Designing a minibinder for Prevotella Cas6

The target is the CRISPR-associated endonuclease Cas6 from Prevotella, or possibly one domain of it.

Target sequence: MEIKTMSVVFKNRLSFREVPLLRGALLHLANGDSMLFHDHIGDKLRYRYPLVQYREFGGYASLFCLGDGVVAVEGLLCAASSAEVRIGRREEKLLVDSETRLNDELSLSDVFQEYTIRRYLPLNQENYARYKTLDSIVDRYQMIEKCLIGNILSFAKSMGMFFDQQIEVKIQDVANTHEYTYKKVRMLGFDLKFKANVSLPRHIALGKGVSIGFGEIFCK

The site comprises a helix (Ile137 to Glu145), the loop leading into it (Asp135 and Ser136) and a nearby strand (Ile171 to Ala175). The binder is a 68-residue minibinder with two helices.

Starting design: EDEIDERRRRARNRIVFFLFNLMRQLKDRLERLESSGSSSSNSKRIKEIRKILKILNDIAQRLLERRR

The predicted pose of the binder on its target:
């Protein structure tokens, strides 16, 4: 299955902490166009992967979008080309620096593919409590591997793909762990490398907080 | 100096990853022994593997630097 994606990098500076403010500004600019943030399109799924995601790239504001989100972002940027937006307390003209369009494969792979993932939030509050009770590093990392599998399956389902075979994920390295505040809850975040028997589109995000920059994957 | 610290951190992560894989293999063997029934031979090996897993886990946790 091929997934169309677009990444937009702006000339406007933004820290990661400010990404929710960018989201607020662009929601306001969209003037109630609910296609960007609907739970569903028509009578499809009640839960869906966010097709427009707000990010920070190298200290600059950025967007990532997939499928129908590409058309939505194109319309938004056309409307925003000369408009000032309010990001927190400052008003800025939103200026596009670059747009990158990709058409990437989502499929099972006979060969394990290597990925890194940054600011990955795999654990809800209940699972984080359970995670902390595990004494063994093997048990902890295997729990995270199961979370990654679930997030990949959920992403694929949202794109309309169902895998006929079990996917496998194996953590190869854990570079960092860090606590983040997300929706007023402390969550454990991971920077890690994993391999999986699945081809994933470049730059998709997995886990919690994907709409605001958590859990972006990178290919090796 | 920052380069030295980063190299030490990468070296620690490699060791932790090696220990993680070794512990995964031992845990798989432990589960097979536990499901194949209880014998005095299996009980002895199960006890030995659990002891080894605890030692490896203690080493891995020290290397992970949970406290800075």
């Amino acid at each position: 299955m091929e997934i169309k994606t677009m990444s937009v990098v702006f000339k406007n500076r933004l820290s990661f902490r400010e990404v929710p403010l960018l989201r607020g500004a662009l929601l306001h600019l969209a003037n109630g166009d609910s296609m960007l943030f609907h739970d569903h399109i028509g009578d499809k799924l009640r839960y869906r992967y966010p097709l427009v995601q707000y990010r920070e790239f190298g200290g600059y504001a950025s967007l990532f979008c997939l499928g129908d989100g590409v058309v939505a972002v194109e319309g938004l940027l056309c409307a925003a080309s000369s408009a000032e937006v309010r990001i927190g307390r400052r008003e800025e003209k939103l200026l596009v620096d670059s747009e990158t369009r990709l058409n990437d494969e989502l499929s099972l792979s006979d060969v394990f593919q290597e990925y890194t993932i940054r600011r990955y939030l795999p654990l809800n509050q209940e699972n984080y409590a359970r995670y902390k009770t595990l004494d063994s590093i093997v048990d902890r990392y295997q729990m995270i591997e199961k979370c990654l599998i679930g997030n990949i399956l959920s992403f694929a389902k949202s794109m309309g793909m169902f895998f006929d075979q079990q996917i496998e994920v194996k953590i190869q390295d854990v570079a960092n762990t860090h606590e983040y505040t997300y929706k007023k809850v402390r969550m454990l975040g991971f920077d890690l490398k994993f391999k999986a028997n699945v081809s994933l589109p470049r730059h998709i995000a997995l886990g919690k907080g994907v709409s605001i920059g958590f859990g972006e994957i990178f290919c090796k | 100096e920052d380069e030295i610290d980063e190299r030490r951190r990468r070296a620690r992560n490699r060791i932790v990853f090696f220990l993680f894989n070794l512990m995964r293999q031992l845990k798989d063997r432990l589960e097979r022994l536990e499901s194949s029934g209880s014998s005095s031979s299996n009980s002895k090996r199960i006890k030995e593997i659990r002891k080894i897993l605890k030692i490896l886990n203690d080493i891995a946790q020290r290397l992970l630097e949970r406290r800075r």

All structures and binding outcomes here are computer predictions, not measurements. Each candidate changes the reference, the best design so far, and is compared with it. The first reference is the starting design, which has no reliable placement on the target.

Candidate 1. Problem: Is predicted binding diminished in the F20I/L64G variant? Solution: No, it is about the same. Binder Phe20, in the first helix, becomes a smaller hydrophobic residue, and Leu64, in the second, loses its side chain. Neither design is placed reliably, so there are no contacts to compare. The reference stays.

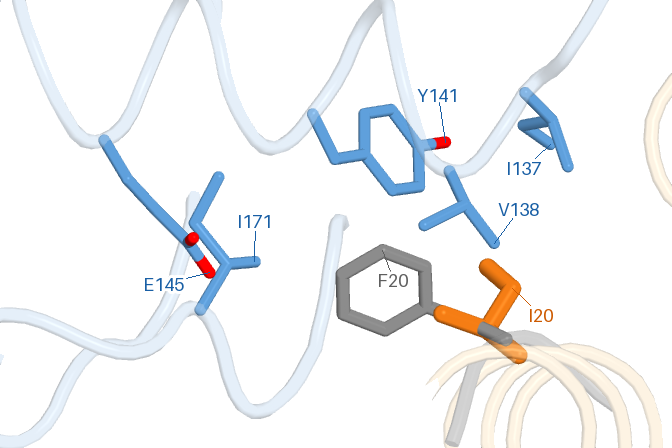
F20I near target Ile137, Val138, Tyr141, Glu145 and Ile171, with the old side chain gray, the new one orange and target residues blue. Throughout, dashed lines are the polar contacts of just the one model drawn; the text follows the consensus of the predictions, so the two can differ.

Candidate 2. Problem: Does the R66Y variant gain or lose predicted affinity? Solution: Neither; it is roughly unchanged. An aromatic ring replaces a positive charge in the binder's tail, and the binding position remains uncertain. The change is not carried forward.

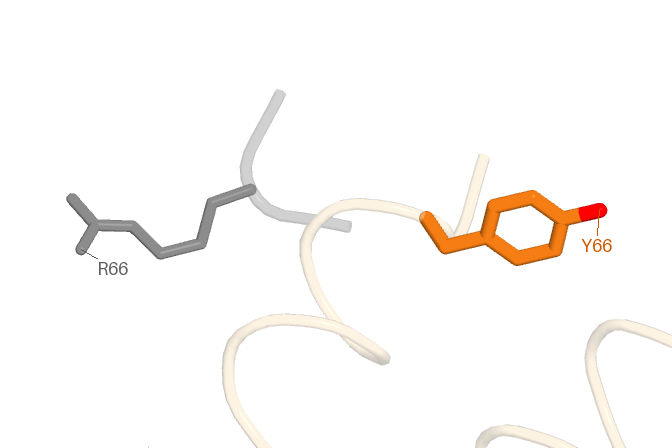
R66Y, with the old binder overlaid on the new pose and no target residue near enough to draw.

Candidate 3. Problem: Would you keep the K27M/L64W variant or drop it? Solution: Drop it; modelled binding suffers. The binder's first helix loses a charge and its second gains a bulky ring. With neither design dependably docked, contacts cannot explain the decline.

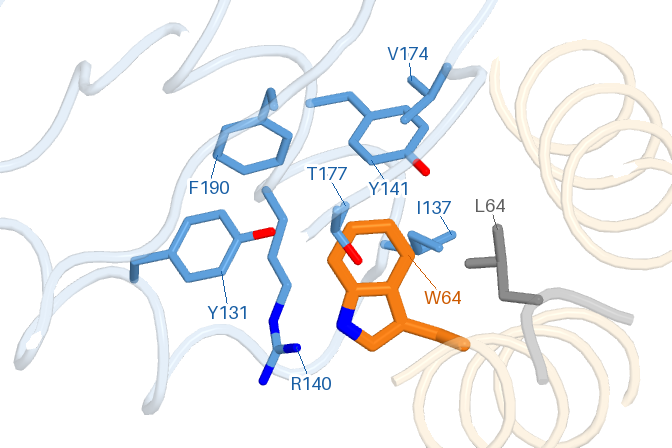
L64W with target residues including Ile137, Arg140, Tyr141 and Val174.

Candidate 4. Problem: Is predicted binding diminished in the N57P variant? Solution: Yes, so the reference stays. Proline lacks a backbone amide hydrogen and may disturb the binder's second helix, although there is no trustworthy pose before or after to support that inference.

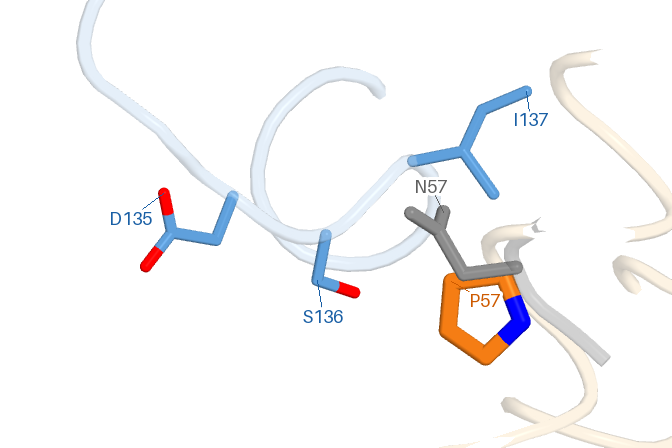
N57P beside target Asp135, Ser136 and Ile137.

Candidate 5. Problem: Does the N13R/Q61K variant gain or lose predicted affinity? Solution: It gains affinity and becomes the reference. The binder now has a credible pose. Its Arg13, in the first helix, forms a salt bridge with target Asp173 and rests against Ala175. Its Lys61, in the second, pairs with target Asp135 and lies against Ile137. Replacing neutral amides with long, positive side chains plausibly anchors both helices to acidic residues, but neither change can be credited alone.

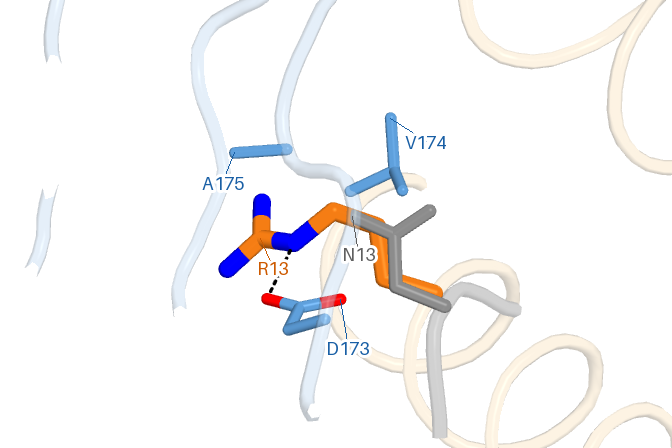
N13R beside target Asp173, Val174 and Ala175.

Candidate 6. Problem: Would you keep the R13E/R24H variant or drop it? Solution: Drop it; predicted binding weakens. In the reference, binder Arg13 pairs with target Asp173, and Arg24, further along the same helix, pairs with Glu145 despite the like charge of nearby target Lys170. The variant has no reliable pose. Glutamate may repel Asp173, while the shorter, mostly neutral histidine is probably a poor partner for Glu145.

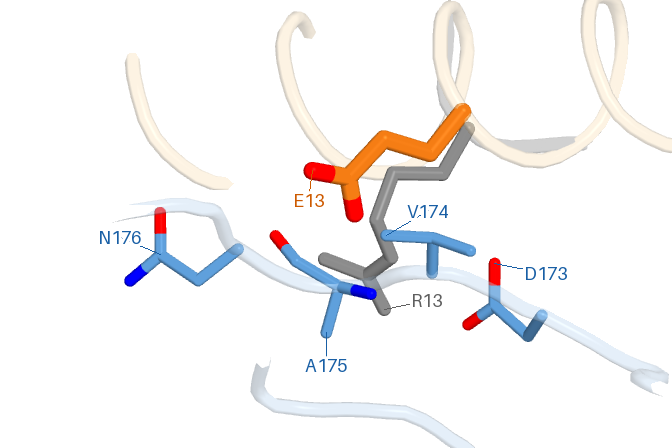
R13E overlaid on the earlier pose, near target Asp173, Val174, Ala175 and Asn176.

Candidate 7. Problem: Is predicted binding diminished in the N57P/L64Q variant? Solution: Yes, greatly, and the reference stays. Binder Asn57 hydrogen-bonds to target Asp135 and to the backbone of Asp135 and Ile137, and touches Ser136. Binder Leu64 packs against target Ile137. Proline cannot donate those hydrogen bonds and glutamine makes a hydrophobic contact polar, either of which could explain why the variant no longer docks convincingly.

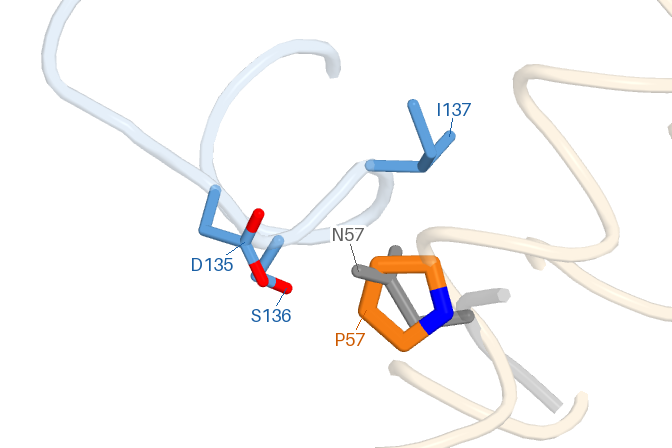
N57P overlaid on the earlier pose, beside target Asp135, Ser136 and Ile137.

Candidate 8. Problem: Does the F20D/R24F variant gain or lose predicted affinity? Solution: It loses a great deal and is discarded. In the reference, binder Phe20 sits against target Val138 and Tyr141, and Arg24 pairs with Glu145. The variant's placement is uncertain. Putting a charge on the hydrophobic patch and a nonpolar ring opposite the acid probably mismatches both surfaces.

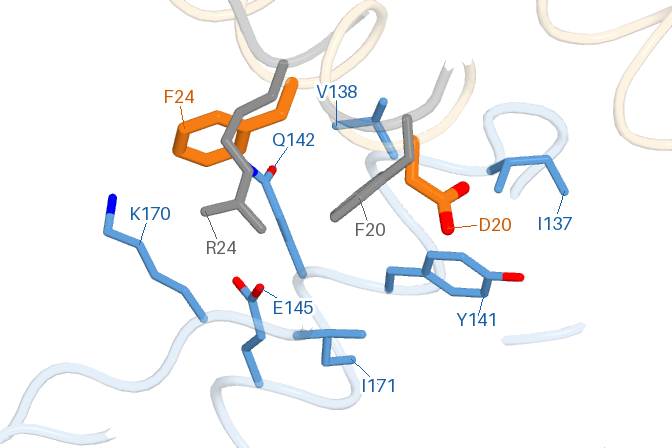
F20D/R24F overlaid on the earlier pose, with target residues including Val138, Tyr141, Glu145 and Lys170.

Candidate 9. Problem: Would you keep the R24Q variant or drop it? Solution: Drop it; computed binding suffers. Glutamine removes the like charge near target Lys170, but cannot form the salt bridge to Glu145, and the pose becomes unreliable. This single change suggests that the attraction is worth more than the repulsion costs.

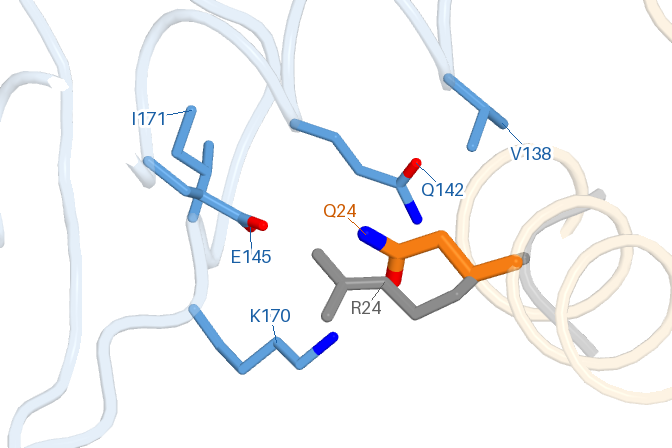
R24Q with target Val138, Gln142, Glu145, Lys170 and Ile171.

Candidate 10. Problem: Is predicted binding diminished in the R13D/M23F variant? Solution: Yes, sharply, so the reference stays. Binder Arg13 contacts target Asp173 and Ala175, and Met23, also in the first helix, touches Val138. The variant has no dependable placement. Aspartate would face another acid, and rigid phenylalanine may fit less well than flexible methionine; their effects cannot be separated.

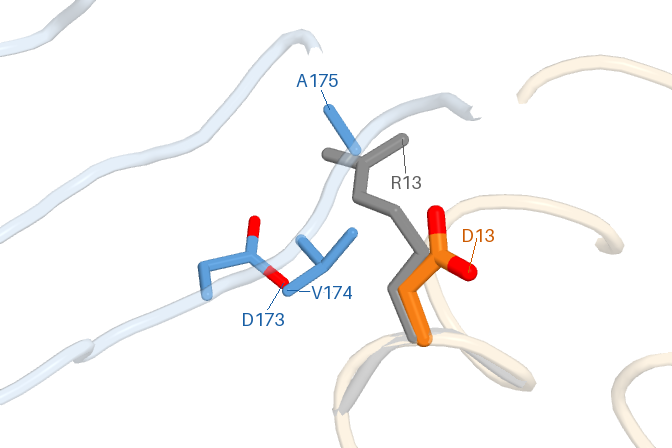
R13D overlaid on the earlier pose, near target Asp173, Val174 and Ala175.

Candidate 11. Problem: Does the K27E variant gain or lose predicted affinity? Solution: It loses affinity and is set aside. Binder Lys27 forms a salt bridge with target Asp139 and a hydrogen bond with Gln142. Reversing its charge likely turns attraction into repulsion, and the docking becomes uncertain.

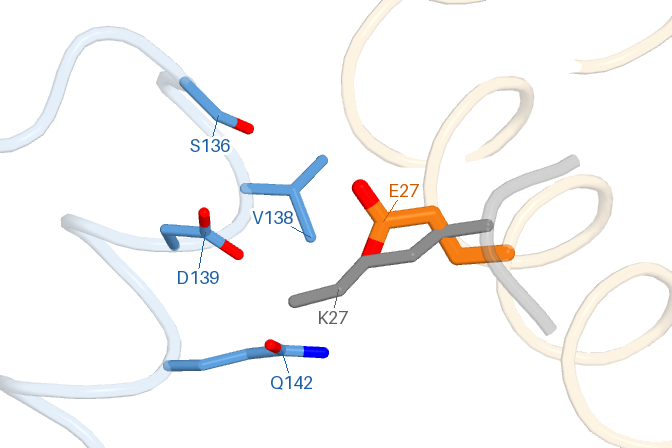
K27E with target Ser136, Val138, Asp139 and Gln142.

Candidate 12. Problem: Would you keep the K27Q/L64T variant or drop it? Solution: Drop it; modelled binding declines. No reliable pose remains. At binder position 27, glutamine could still hydrogen-bond but cannot replace the salt bridge to target Asp139. At 64, threonine offers Ile137 less hydrophobic surface than leucine does. Either loss may contribute.

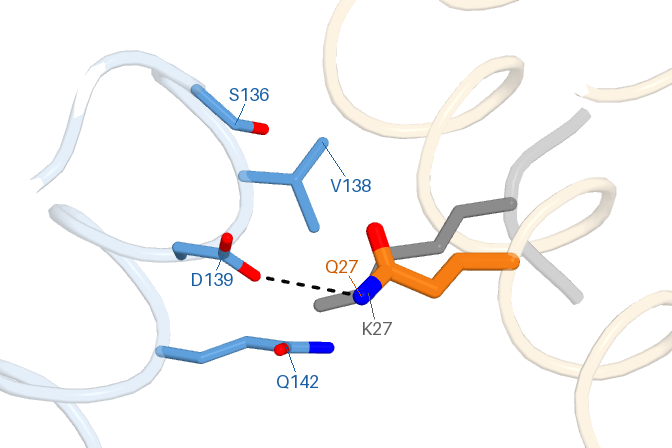
K27Q with target Ser136, Val138, Asp139 and Gln142.

Candidate 13. Problem: Is predicted binding diminished in the F17M/R62A variant? Solution: No, it is enhanced, and this becomes the reference. In the binder's first helix, Phe17 touches only target Gln172, whereas Met17 lies along Ile171, Gln172 and Asp173. Position 62, in the second helix, has no persistent target contact as arginine or alanine. Flexible methionine may follow the strand better, though alanine could also help by favoring the helix.

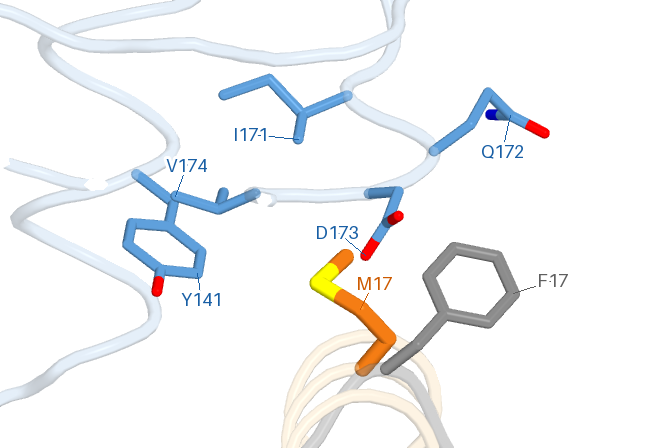
F17M with target Tyr141 and the strand from Ile171 to Val174.

Candidate 14. Problem: Does the F20V variant gain or lose predicted affinity? Solution: It gains greatly and becomes the reference. Binder Val20 touches target Val138 and Tyr141, just as phenylalanine does, so the contacts alone do not explain the gain. Perhaps a smaller hydrophobic side chain lets the helix sit closer. Isoleucine brings no gain in candidate 1, but there it accompanies L64G in a binder with no settled pose.

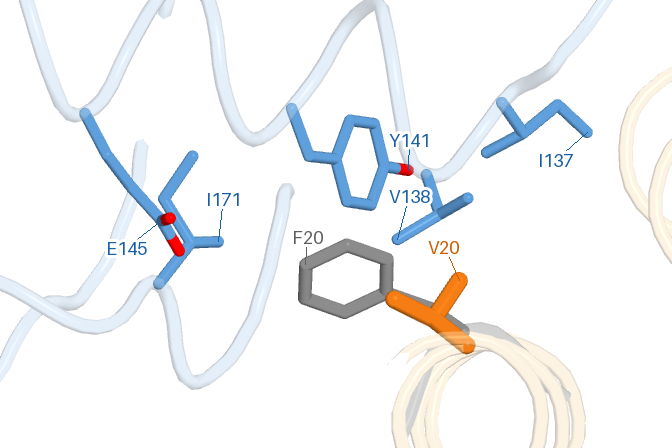
F20V with target Ile137, Val138, Tyr141, Glu145 and Ile171.

Candidate 15. Problem: Would you keep the R24W variant or drop it? Solution: Drop it; predicted binding suffers badly. Binder Arg24 pairs with target Glu145, whereas tryptophan only grazes Val138, Gln142 and Lys170. Binder Asn57 also loses its packing against Ser136. The large ring apparently cannot make up for the salt bridge and may shift the binder.

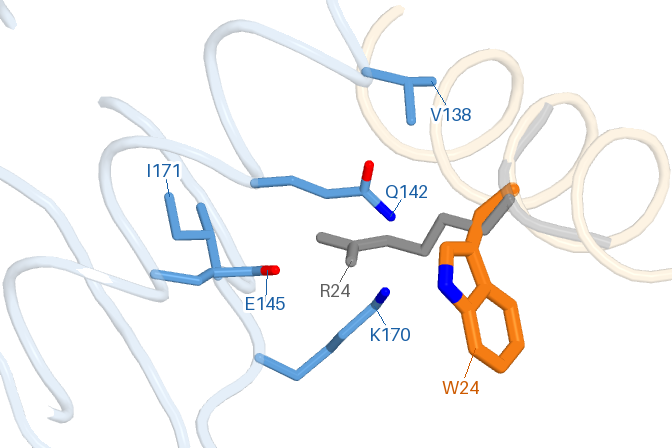
R24W with target Val138, Gln142, Glu145, Lys170 and Ile171.

The best design overall is candidate 14, carrying N13R/F17M/F20V/Q61K/R62A. It is predicted to bind far better than the start, with a confidently modelled interface.

Final design: EDEIDERRRRARRRIVMFLVNLMRQLKDRLERLESSGSSSSNSKRIKEIRKILKILNDIAKALLERRR

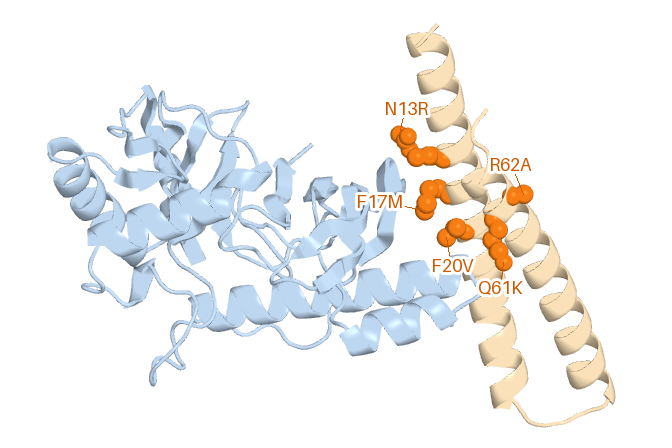
The final complex, with the target pale blue, the binder pale orange and side chains that differ from the start as orange spheres.

Against this target, the predictions favor a hydrophobic center bordered by positive charges. Binder Arg13, Arg24, Lys27 and Lys61 pair with target Asp173, Glu145, Asp139 and Asp135, respectively, with single changes supporting positions 24 and 27 most directly. In the center, they favor small, nonpolar Val20 against target Val138 and Tyr141, flanked by Met23 on Val138 and Met17 on Tyr141 and the strand. On the binder's second helix, Asn57 supplies hydrogen bonds to the target backbone and Leu64 covers Ile137.

The predictions disfavor acids at binder positions 13 and 27, uncharged replacements for Arg24, a bulky ring at 20 and proline at 57. Aspartate at 20, phenylalanine at 23 and polar residues at 64 also look unfavorable, though each appears only alongside another change.